Nanobody design against a helical face of a Brevibacillus response regulator

The surface covered by the binder was a mostly helical face of a Brevibacillus response regulator, possibly a single domain of the full protein. Neighbouring helices and nearby loops presented a mixture of hydrophobic and polar side chains to the binder, a nanobody of 112 residues. The structures and binding outcomes described here were all computed, with no measured affinities behind them.

Target sequence: MVKAILIDDERLALLHLKNMLEQVNLDVEVIGTFTDPLAAMHAVIEQKPDVVFADIYMPGIDGLEMGRQLKATAPEIEIVFVTGDERFVMDAFELQAFDYMMKPLGLGRLQKTMARLKKKAGPGEPNDSTATNSDCKSIHRAL

Starting nanobody sequence: EVQLVESGGGLVQAGGSLRLSCVASGIISDNNWMAWYRQPPGNERDWVATILKSATGYADSVKGRFTVSRDNAKNTLYLQMNSLEPEDTATYYCWDYQRKIWGQGTLVTVSS

Predicted starting complex, target first:
């Protein structure tokens, strides 16, 4: 069972992502949803999910800085960005994000990411920084 | 080796205020991800407040009453506690997420 925490300052985006994860028909448990990035970071460290889904644009601290801090502090936790802005794909790659997905999020795109994540979460392997497959036109193989 | 030393705890009546300090023996900056935790008697440590760069976050139980801040020139993290309640009675610890070090704690007792 993959444990996920979802982070987005818009509650409707959180609900939509949660509903899509349930439709992917994978063994995924959403153990928390957060609109406040610092409260989310505390929960991530305390509950140690397998994956964090995070928007980049949030008040106070952006998702990239949150991702850098989480990777530095708990590198075993995978980070997937879900955002409306394609300009940060290289920043996500540099911090070793697991994936970078564009809003509006398609079910098929999410299924691909979750399948890769479940394969990595198998026999307890540590953080895997291999490239991810993305449908972003500019650098979908960079990650 | 960096150490964190909390101070400013004590006995205070309900409705009162107290300011805690956490002095680091090394440099802290805006890039340090730091927090306050508290441990009520006989219970586990609970998150209270977090600061990273200009952003702050608070547990629901303290939001609007507590303020976390820091003074990088003094290598000090602060917790301003207002409108204290008996439920705030605990040992308060500061925590550095990057260095993974705790302070030794300072006791706050709020009497009715």

Residues are numbered sequentially along each chain, not by an antibody convention. At the start, binder Trp33 in CDR1, the first of the binding loops, lay against target Met41, Ile45, Gln69, Leu70 and Thr73. CDR2 covered target Leu38, Ile61 and their surroundings, CDR3 reached target Gln69, and binder framework residues Tyr37 and Trp47 met target His42. Each candidate carried a single binder swap and was compared with the current lead, initially this starting design.

The p.Gly57Ser candidate was predicted to engage the target more strongly than the starting design did. Binder Gly57, in CDR2, had only grazed target Asp36 and Leu38, whereas serine settled against Leu38. Elsewhere, binder Trp47 lost contact with target Ala39, and binder Ala55 with target Gly60. A small side chain probably filled space that glycine had left empty, and it may also have steadied the backbone. This candidate became the current lead.

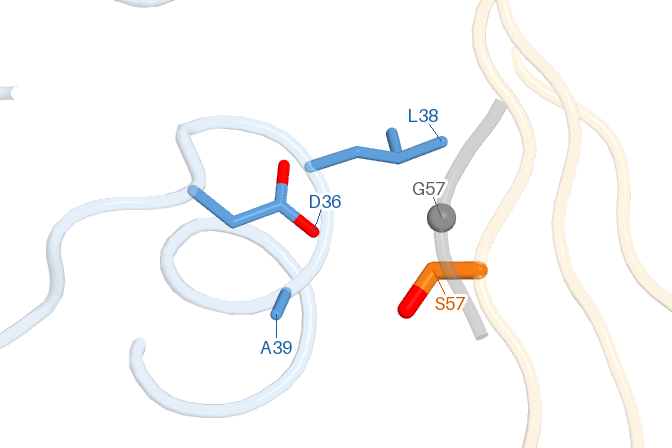
The p.Gly57Ser swap beside target Asp36, Leu38 and Ala39, with the old side chain in gray, the new one in orange and target residues in blue. Dashes in these pictures mark polar contacts in a single prediction; some don't hold up in repeat predictions, and the text doesn't count them.

The p.Leu52Phe swap was thought to leave the binder about as able to bind as the current lead. Binder Leu52, also in CDR2, had rested against target Met41, Ile61 and Gln69, and phenylalanine kept these partners while reaching Glu65. Binder Tyr37 gained a hydrogen bond to target Glu46, but a backbone hydrogen bond between binder Asn31 and target Gln69 disappeared. The larger hydrophobic group apparently fitted without any net advantage, and leucine was retained.

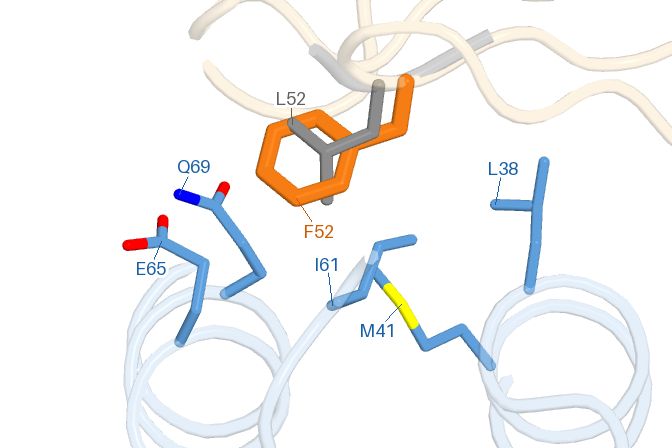
The p.Leu52Phe swap with target Leu38, Met41, Ile61, Glu65 and Gln69.

With p.Trp33Val, the modelled affinity sank below that of the current lead. Valine still met target Met41 and Gln69, but it could not span the distance to Ile45, Leu70 and Thr73 as tryptophan had. Binder Leu52 also parted from target Met41, and binder Lys53 from target Glu65. Added framework contacts with target Ala39 and His42 did not compensate, which suggested that the broad indole ring supplied coverage that a small hydrophobic group could not.

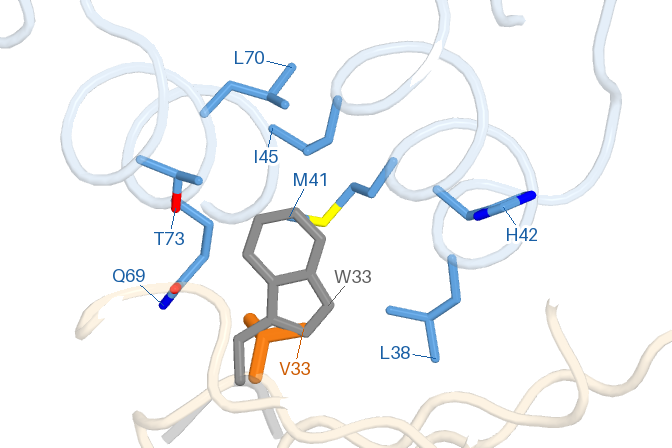
The p.Trp33Val swap with target Met41, Ile45, Gln69, Leu70 and Thr73.

The p.Tyr97Asp swap left the nanobody a far weaker binder in the prediction. Binder Tyr97, in CDR3, had lain against target Ile45 and Thr73, and with aspartate there the complex could not be modelled reliably. A short, charged side chain was probably a poor substitute for an aromatic ring on this largely nonpolar patch.

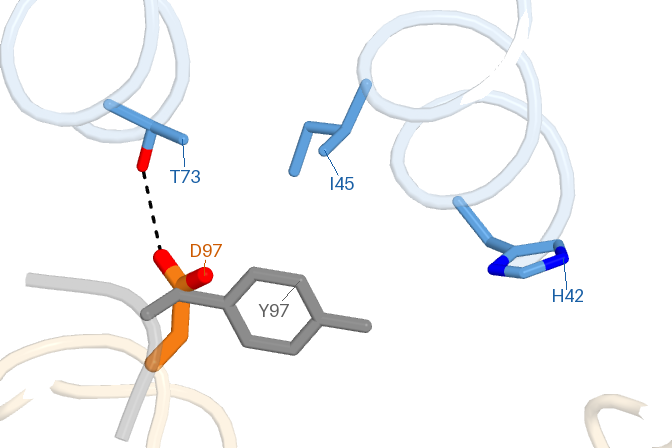
The p.Tyr97Asp swap near target His42, Ile45 and Thr73.

The predicted interaction between the target and the p.Leu52Gln candidate suffered badly. No dependable binding arrangement emerged, so there were no new contacts to set against those of leucine. Glutamine is close to leucine in size, but its amide needs hydrogen-bonding partners, and the hydrophobic side chains of target Met41 and Ile61 were unlikely to satisfy it.

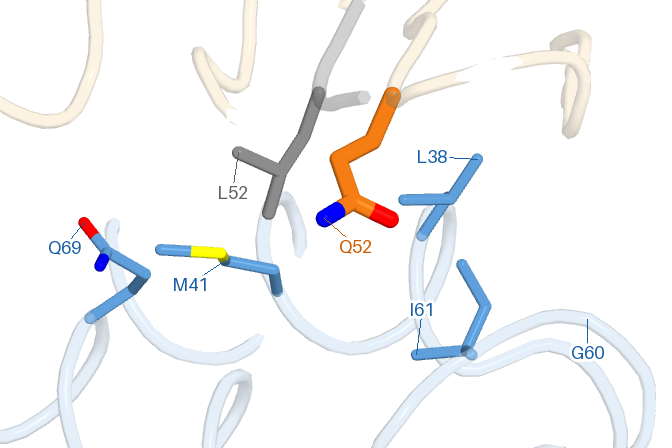
The p.Leu52Gln swap near target Leu38, Met41, Ile61 and Gln69.

For p.Trp33Asn, computed binding was much lower than for the current lead. The wide contact that tryptophan had made, from target Met41 and Ile45 across to Leu70 and Thr73, gave way to an uncertain placement of the whole binder. Valine had at least remained hydrophobic, while asparagine gave up both size and nonpolar character, a plausible reason for the steeper fall.

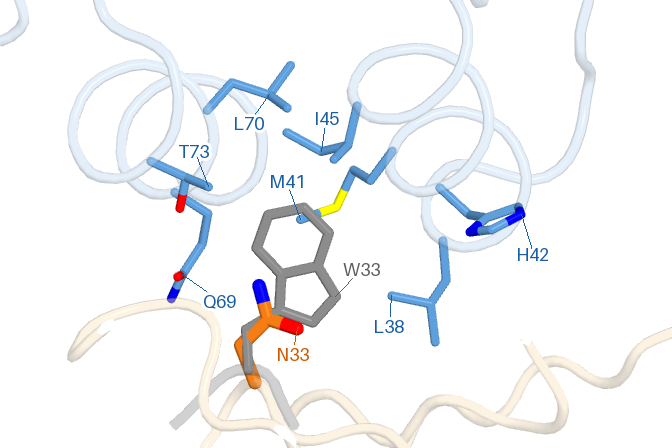
The p.Trp33Asn candidate laid onto the earlier design's pose, with target Met41, Ile45, Gln69, Leu70 and Thr73.

The p.Tyr97Phe candidate was expected to engage the target about as strongly as the current lead did. Phenylalanine sat against target Ile45 and Thr73 just as tyrosine had. Because this swap removed only the hydroxyl, it implied that the ring was the useful part of the side chain in this arrangement. With no clear gain, tyrosine stayed.

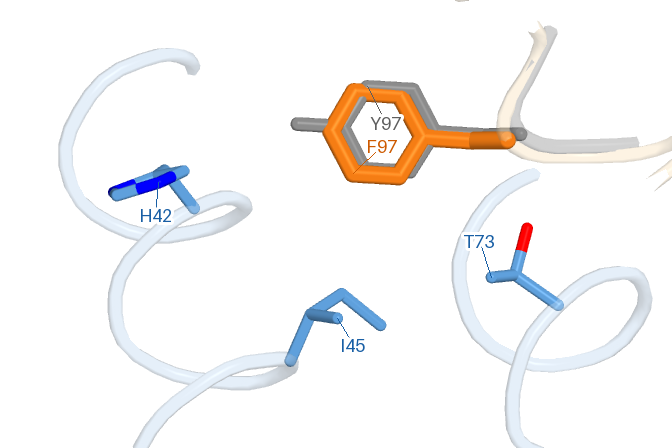
The p.Tyr97Phe swap beside target His42, Ile45 and Thr73.

The p.Ala55Gly swap was predicted to leave the binder far less able to bind. Binder Ala55, in CDR2, had touched target Ile61 in the current lead, and the glycine version yielded no trustworthy complex. One missing methyl group hardly explained so large an effect through contact alone. The extra backbone freedom of glycine may also have unsettled the loop.

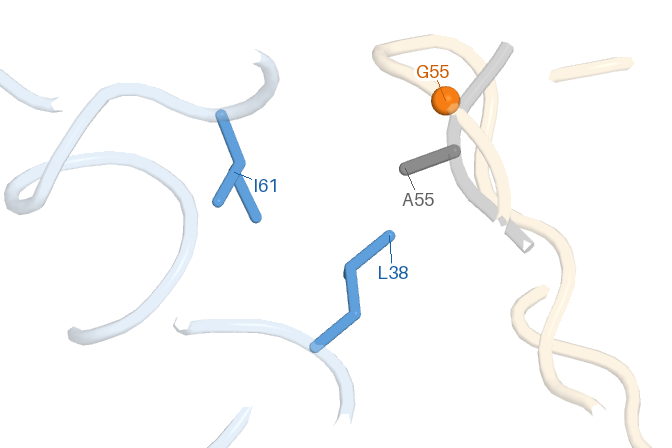
The p.Ala55Gly swap near target Leu38 and Ile61.

With p.Leu52Ala, the modelled affinity rose above that of the current lead. Alanine kept the contact with target Ile61, gave up Met41 and Gln69, and met Leu38 as the binder shifted on the target. Binder Trp33 left target Ile45 and Leu70, moved against Leu38 and Ile61, and formed a hydrogen bond to Glu65. The backbone hydrogen bond between binder Asn31 and target Gln69 was lost.

The benefit seemed to come from making room, since tryptophan now reached hydrophobic surface that leucine had covered. That reading fitted the earlier results, in which bulky phenylalanine had brought no gain and polar glutamine had fared badly. The candidate became the current lead, carrying Ala52 together with Ser57.

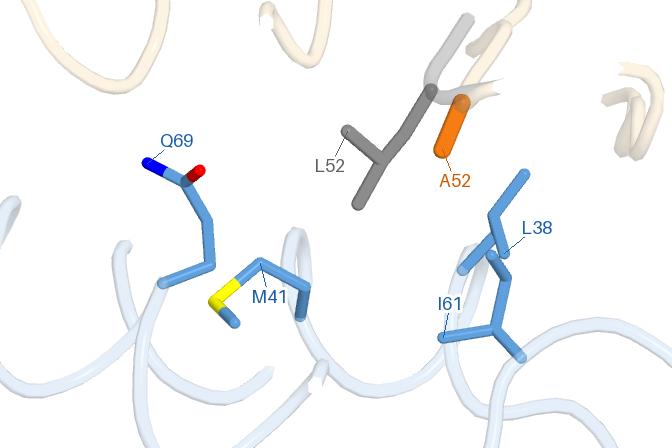
The p.Leu52Ala swap with target Leu38, Met41, Ile61 and Gln69.

The p.Thr56Leu swap made the nanobody a weaker predicted binder than the current lead. At this CDR2 position, threonine and leucine both merely brushed target Leu38, so the extra hydrophobic bulk found nothing more to cover. Farther away, binder Tyr97 lost contact with target Gln69. The local contacts did not explain the decline, and threonine was kept.

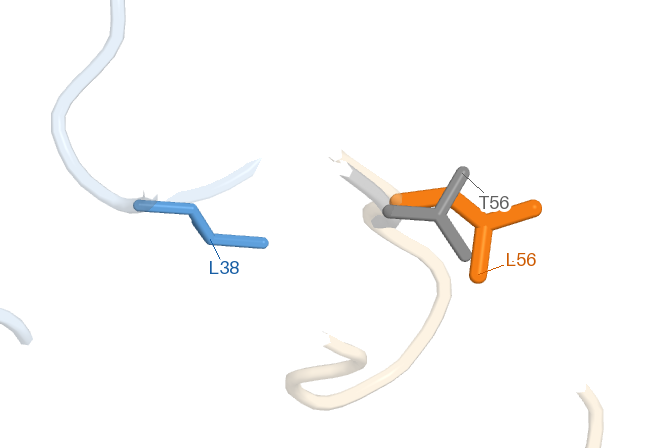
The p.Thr56Leu swap near target Leu38.

The computed interaction between the target and the p.Tyr97Leu candidate suffered severely. In the shifted arrangement, binder Tyr97 had lain against target Met41 and Gln69 and made a backbone hydrogen bond with Thr73. Leucine only skimmed target Ile45, Gln69 and Thr73. Binder Ala52 and Ala55 both lost target Leu38, although binder Gln98 gained a hydrogen bond to target Gln69. Given the earlier tolerance of phenylalanine, the position appeared to need the reach and flat shape of an aromatic ring as well as hydrophobicity.

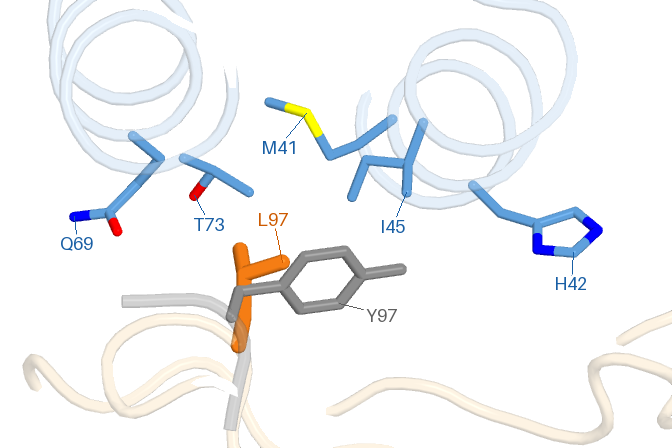
The p.Tyr97Leu swap with target Met41, Ile45, Gln69 and Thr73.

For p.Tyr97Pro, predicted binding was far lower than for the current lead. The binder could not be placed with any certainty once the tyrosine that met target Met41, Gln69 and Thr73 was gone. Proline lacks the aromatic surface, and its restricted backbone may have distorted CDR3 as well.

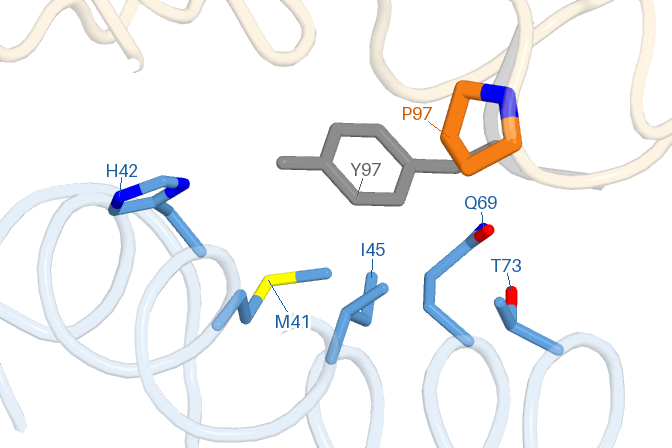
The p.Tyr97Pro swap near target Met41, Ile45, Gln69 and Thr73.

The p.Thr50His candidate was modelled as engaging the target much less strongly than the current lead did. Binder Thr50, at the beginning of CDR2, had sat against target Leu38, and histidine produced no credible bound arrangement. Its larger polar ring may have crowded a spot that suited a compact side chain, though this lone swap could not separate size from chemistry.

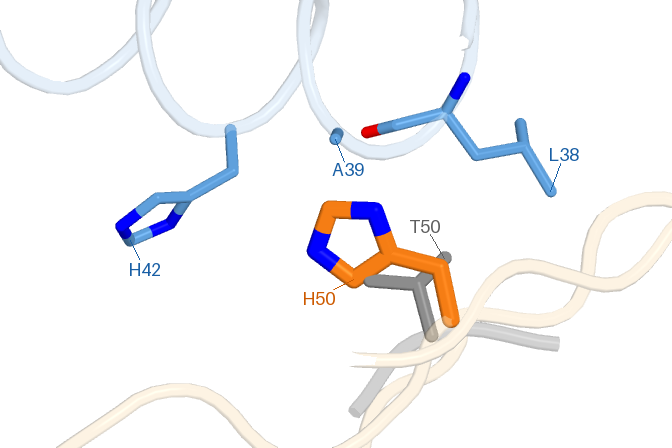
The p.Thr50His swap near target Leu38, Ala39 and His42.

The p.Trp33Arg swap was thought to leave the binder much less able to bind the target. Tryptophan had by then been nestled among target Leu38, Met41, Ile61, Met66 and Gln69, with its hydrogen bond to Glu65. With arginine, the modelled complex was too uncertain to interpret. Although arginine could in principle pair with the glutamate, a flexible, charged chain probably could not replace a rigid ring in such hydrophobic surroundings.

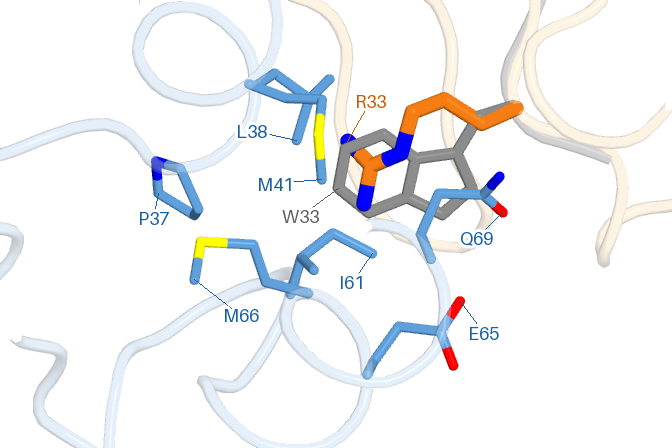
The p.Trp33Arg candidate laid onto the earlier design's pose, with target Leu38, Met41, Ile61, Glu65, Met66 and Gln69.

With p.Ala52Pro, the expected affinity fell far below that of the current lead. Alanine had fitted against target Leu38 and Ile61, but proline gave no reliable docking position. Being small and nonpolar was evidently not enough. Proline removes the backbone amide hydrogen and restricts the chain, so it may have disrupted the shape of CDR2.

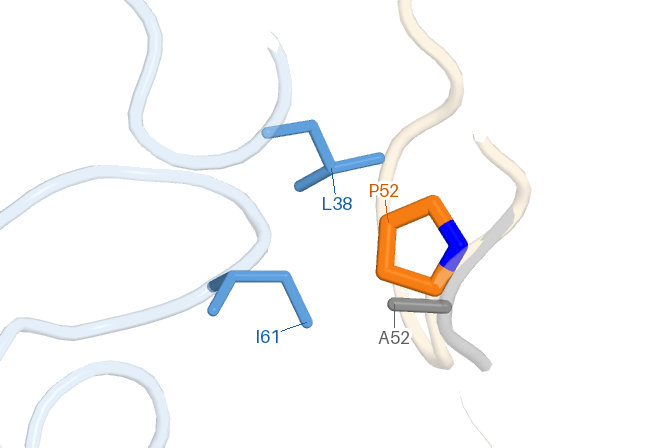
The p.Ala52Pro candidate laid onto the earlier design's pose, with target Leu38 and Ile61.

The p.Ser57Gly swap, which restored the original residue, left a far weaker binder in the prediction. In the current lead, serine had hydrogen-bonded to target Asp36 and rested against Leu38, while glycine made only glancing contact with either. Binder Ala52 and Ala55 also lost target Leu38, and binder Tyr97 lost target Gln69. New contacts from binder Trp47 to target Leu38 and from binder Ala55 to target Gly60 did not make up the difference. Serine thus mattered both before and after the shift, and its hydroxyl probably helped to anchor the newer arrangement.

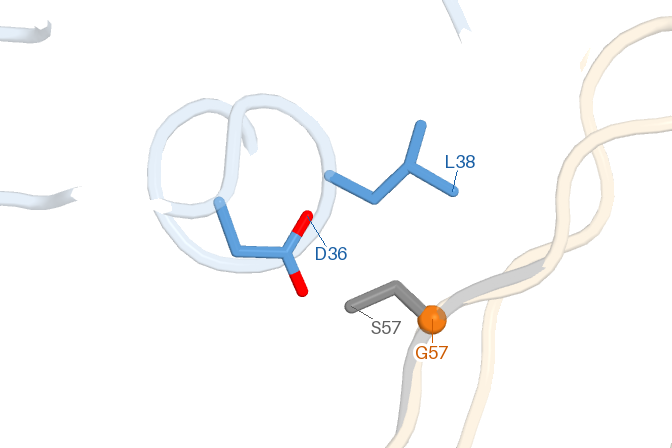
The p.Ser57Gly swap with target Asp36 and Leu38, showing the old binder laid onto the new pose.

The predicted interaction between the target and the p.Gln98Asp candidate benefited. Binder Gln98, in CDR3, had hydrogen-bonded to target Gln69 in the starting design, but in the current lead it was only loosely near Gln69, Ala72 and Thr73. Aspartate formed a hydrogen bond to Gln69, and binder Lys100 gained one to the backbone of target Thr73. The shorter side chain probably placed an acceptor at a better distance from the target's amide. This swap was carried forward.

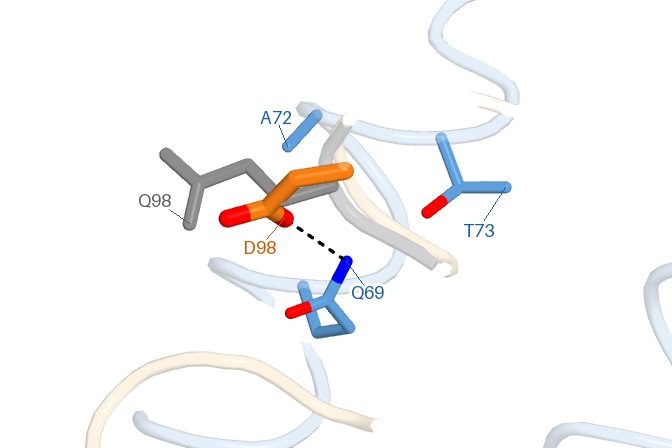
The p.Gln98Asp swap beside target Gln69, Ala72 and Thr73.

The best design overall combined p.Gly57Ser, p.Leu52Ala and p.Gln98Asp. It was predicted to bind far better than the starting nanobody, although its modelled interface was only moderately certain.

Final nanobody sequence: EVQLVESGGGLVQAGGSLRLSCVASGIISDNNWMAWYRQPPGNERDWVATIAKSATSYADSVKGRFTVSRDNAKNTLYLQMNSLEPEDTATYYCWDYDRKIWGQGTLVTVSS

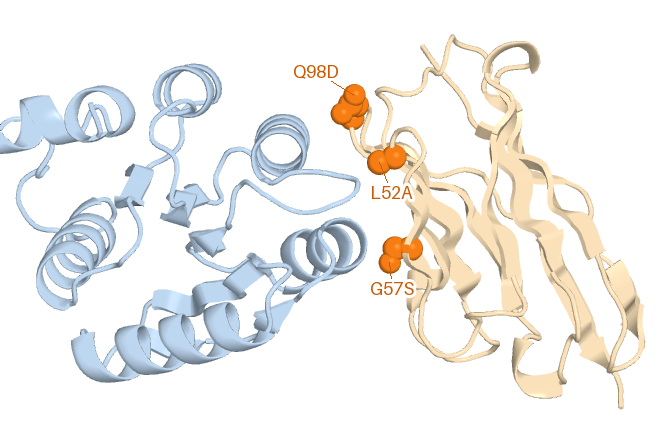
The whole final complex, with the target in pale blue, the binder in pale orange and the side chains that differ from the start as orange spheres.

Taken together, the predictions favored aromatic coverage of the target's hydrophobic centre. Binder Trp33 carried much of the interface, lying among target Leu38, Met41, Ile61 and Met66 while hydrogen-bonding to Glu65, and no smaller or charged replacement tested could match it. Binder position 97 called for an aromatic ring beside target Met41 and Gln69, with phenylalanine matching tyrosine in a test made only before the shift. Around target Leu38 and Ile61, the models preferred compact binder side chains: threonine at 50, alanine at 52 and 55, and serine at 57.

At the rim, the predictions favored short hydrogen-bonding groups, with binder Ser57 meeting target Asp36 and binder Asp98 meeting target Gln69. The final model also included a salt bridge from binder Lys53 to target Glu65, a hydrogen bond from binder Lys100 to target Thr73, and contacts from binder Tyr37 and Trp47 to target His42, though none of those binder residues was varied. The predictions argued against losing the aromatic ring at binder positions 33 or 97, and against glutamine at 52, proline at 52 or 97, glycine at 55 or 57, histidine at 50 and leucine at 56.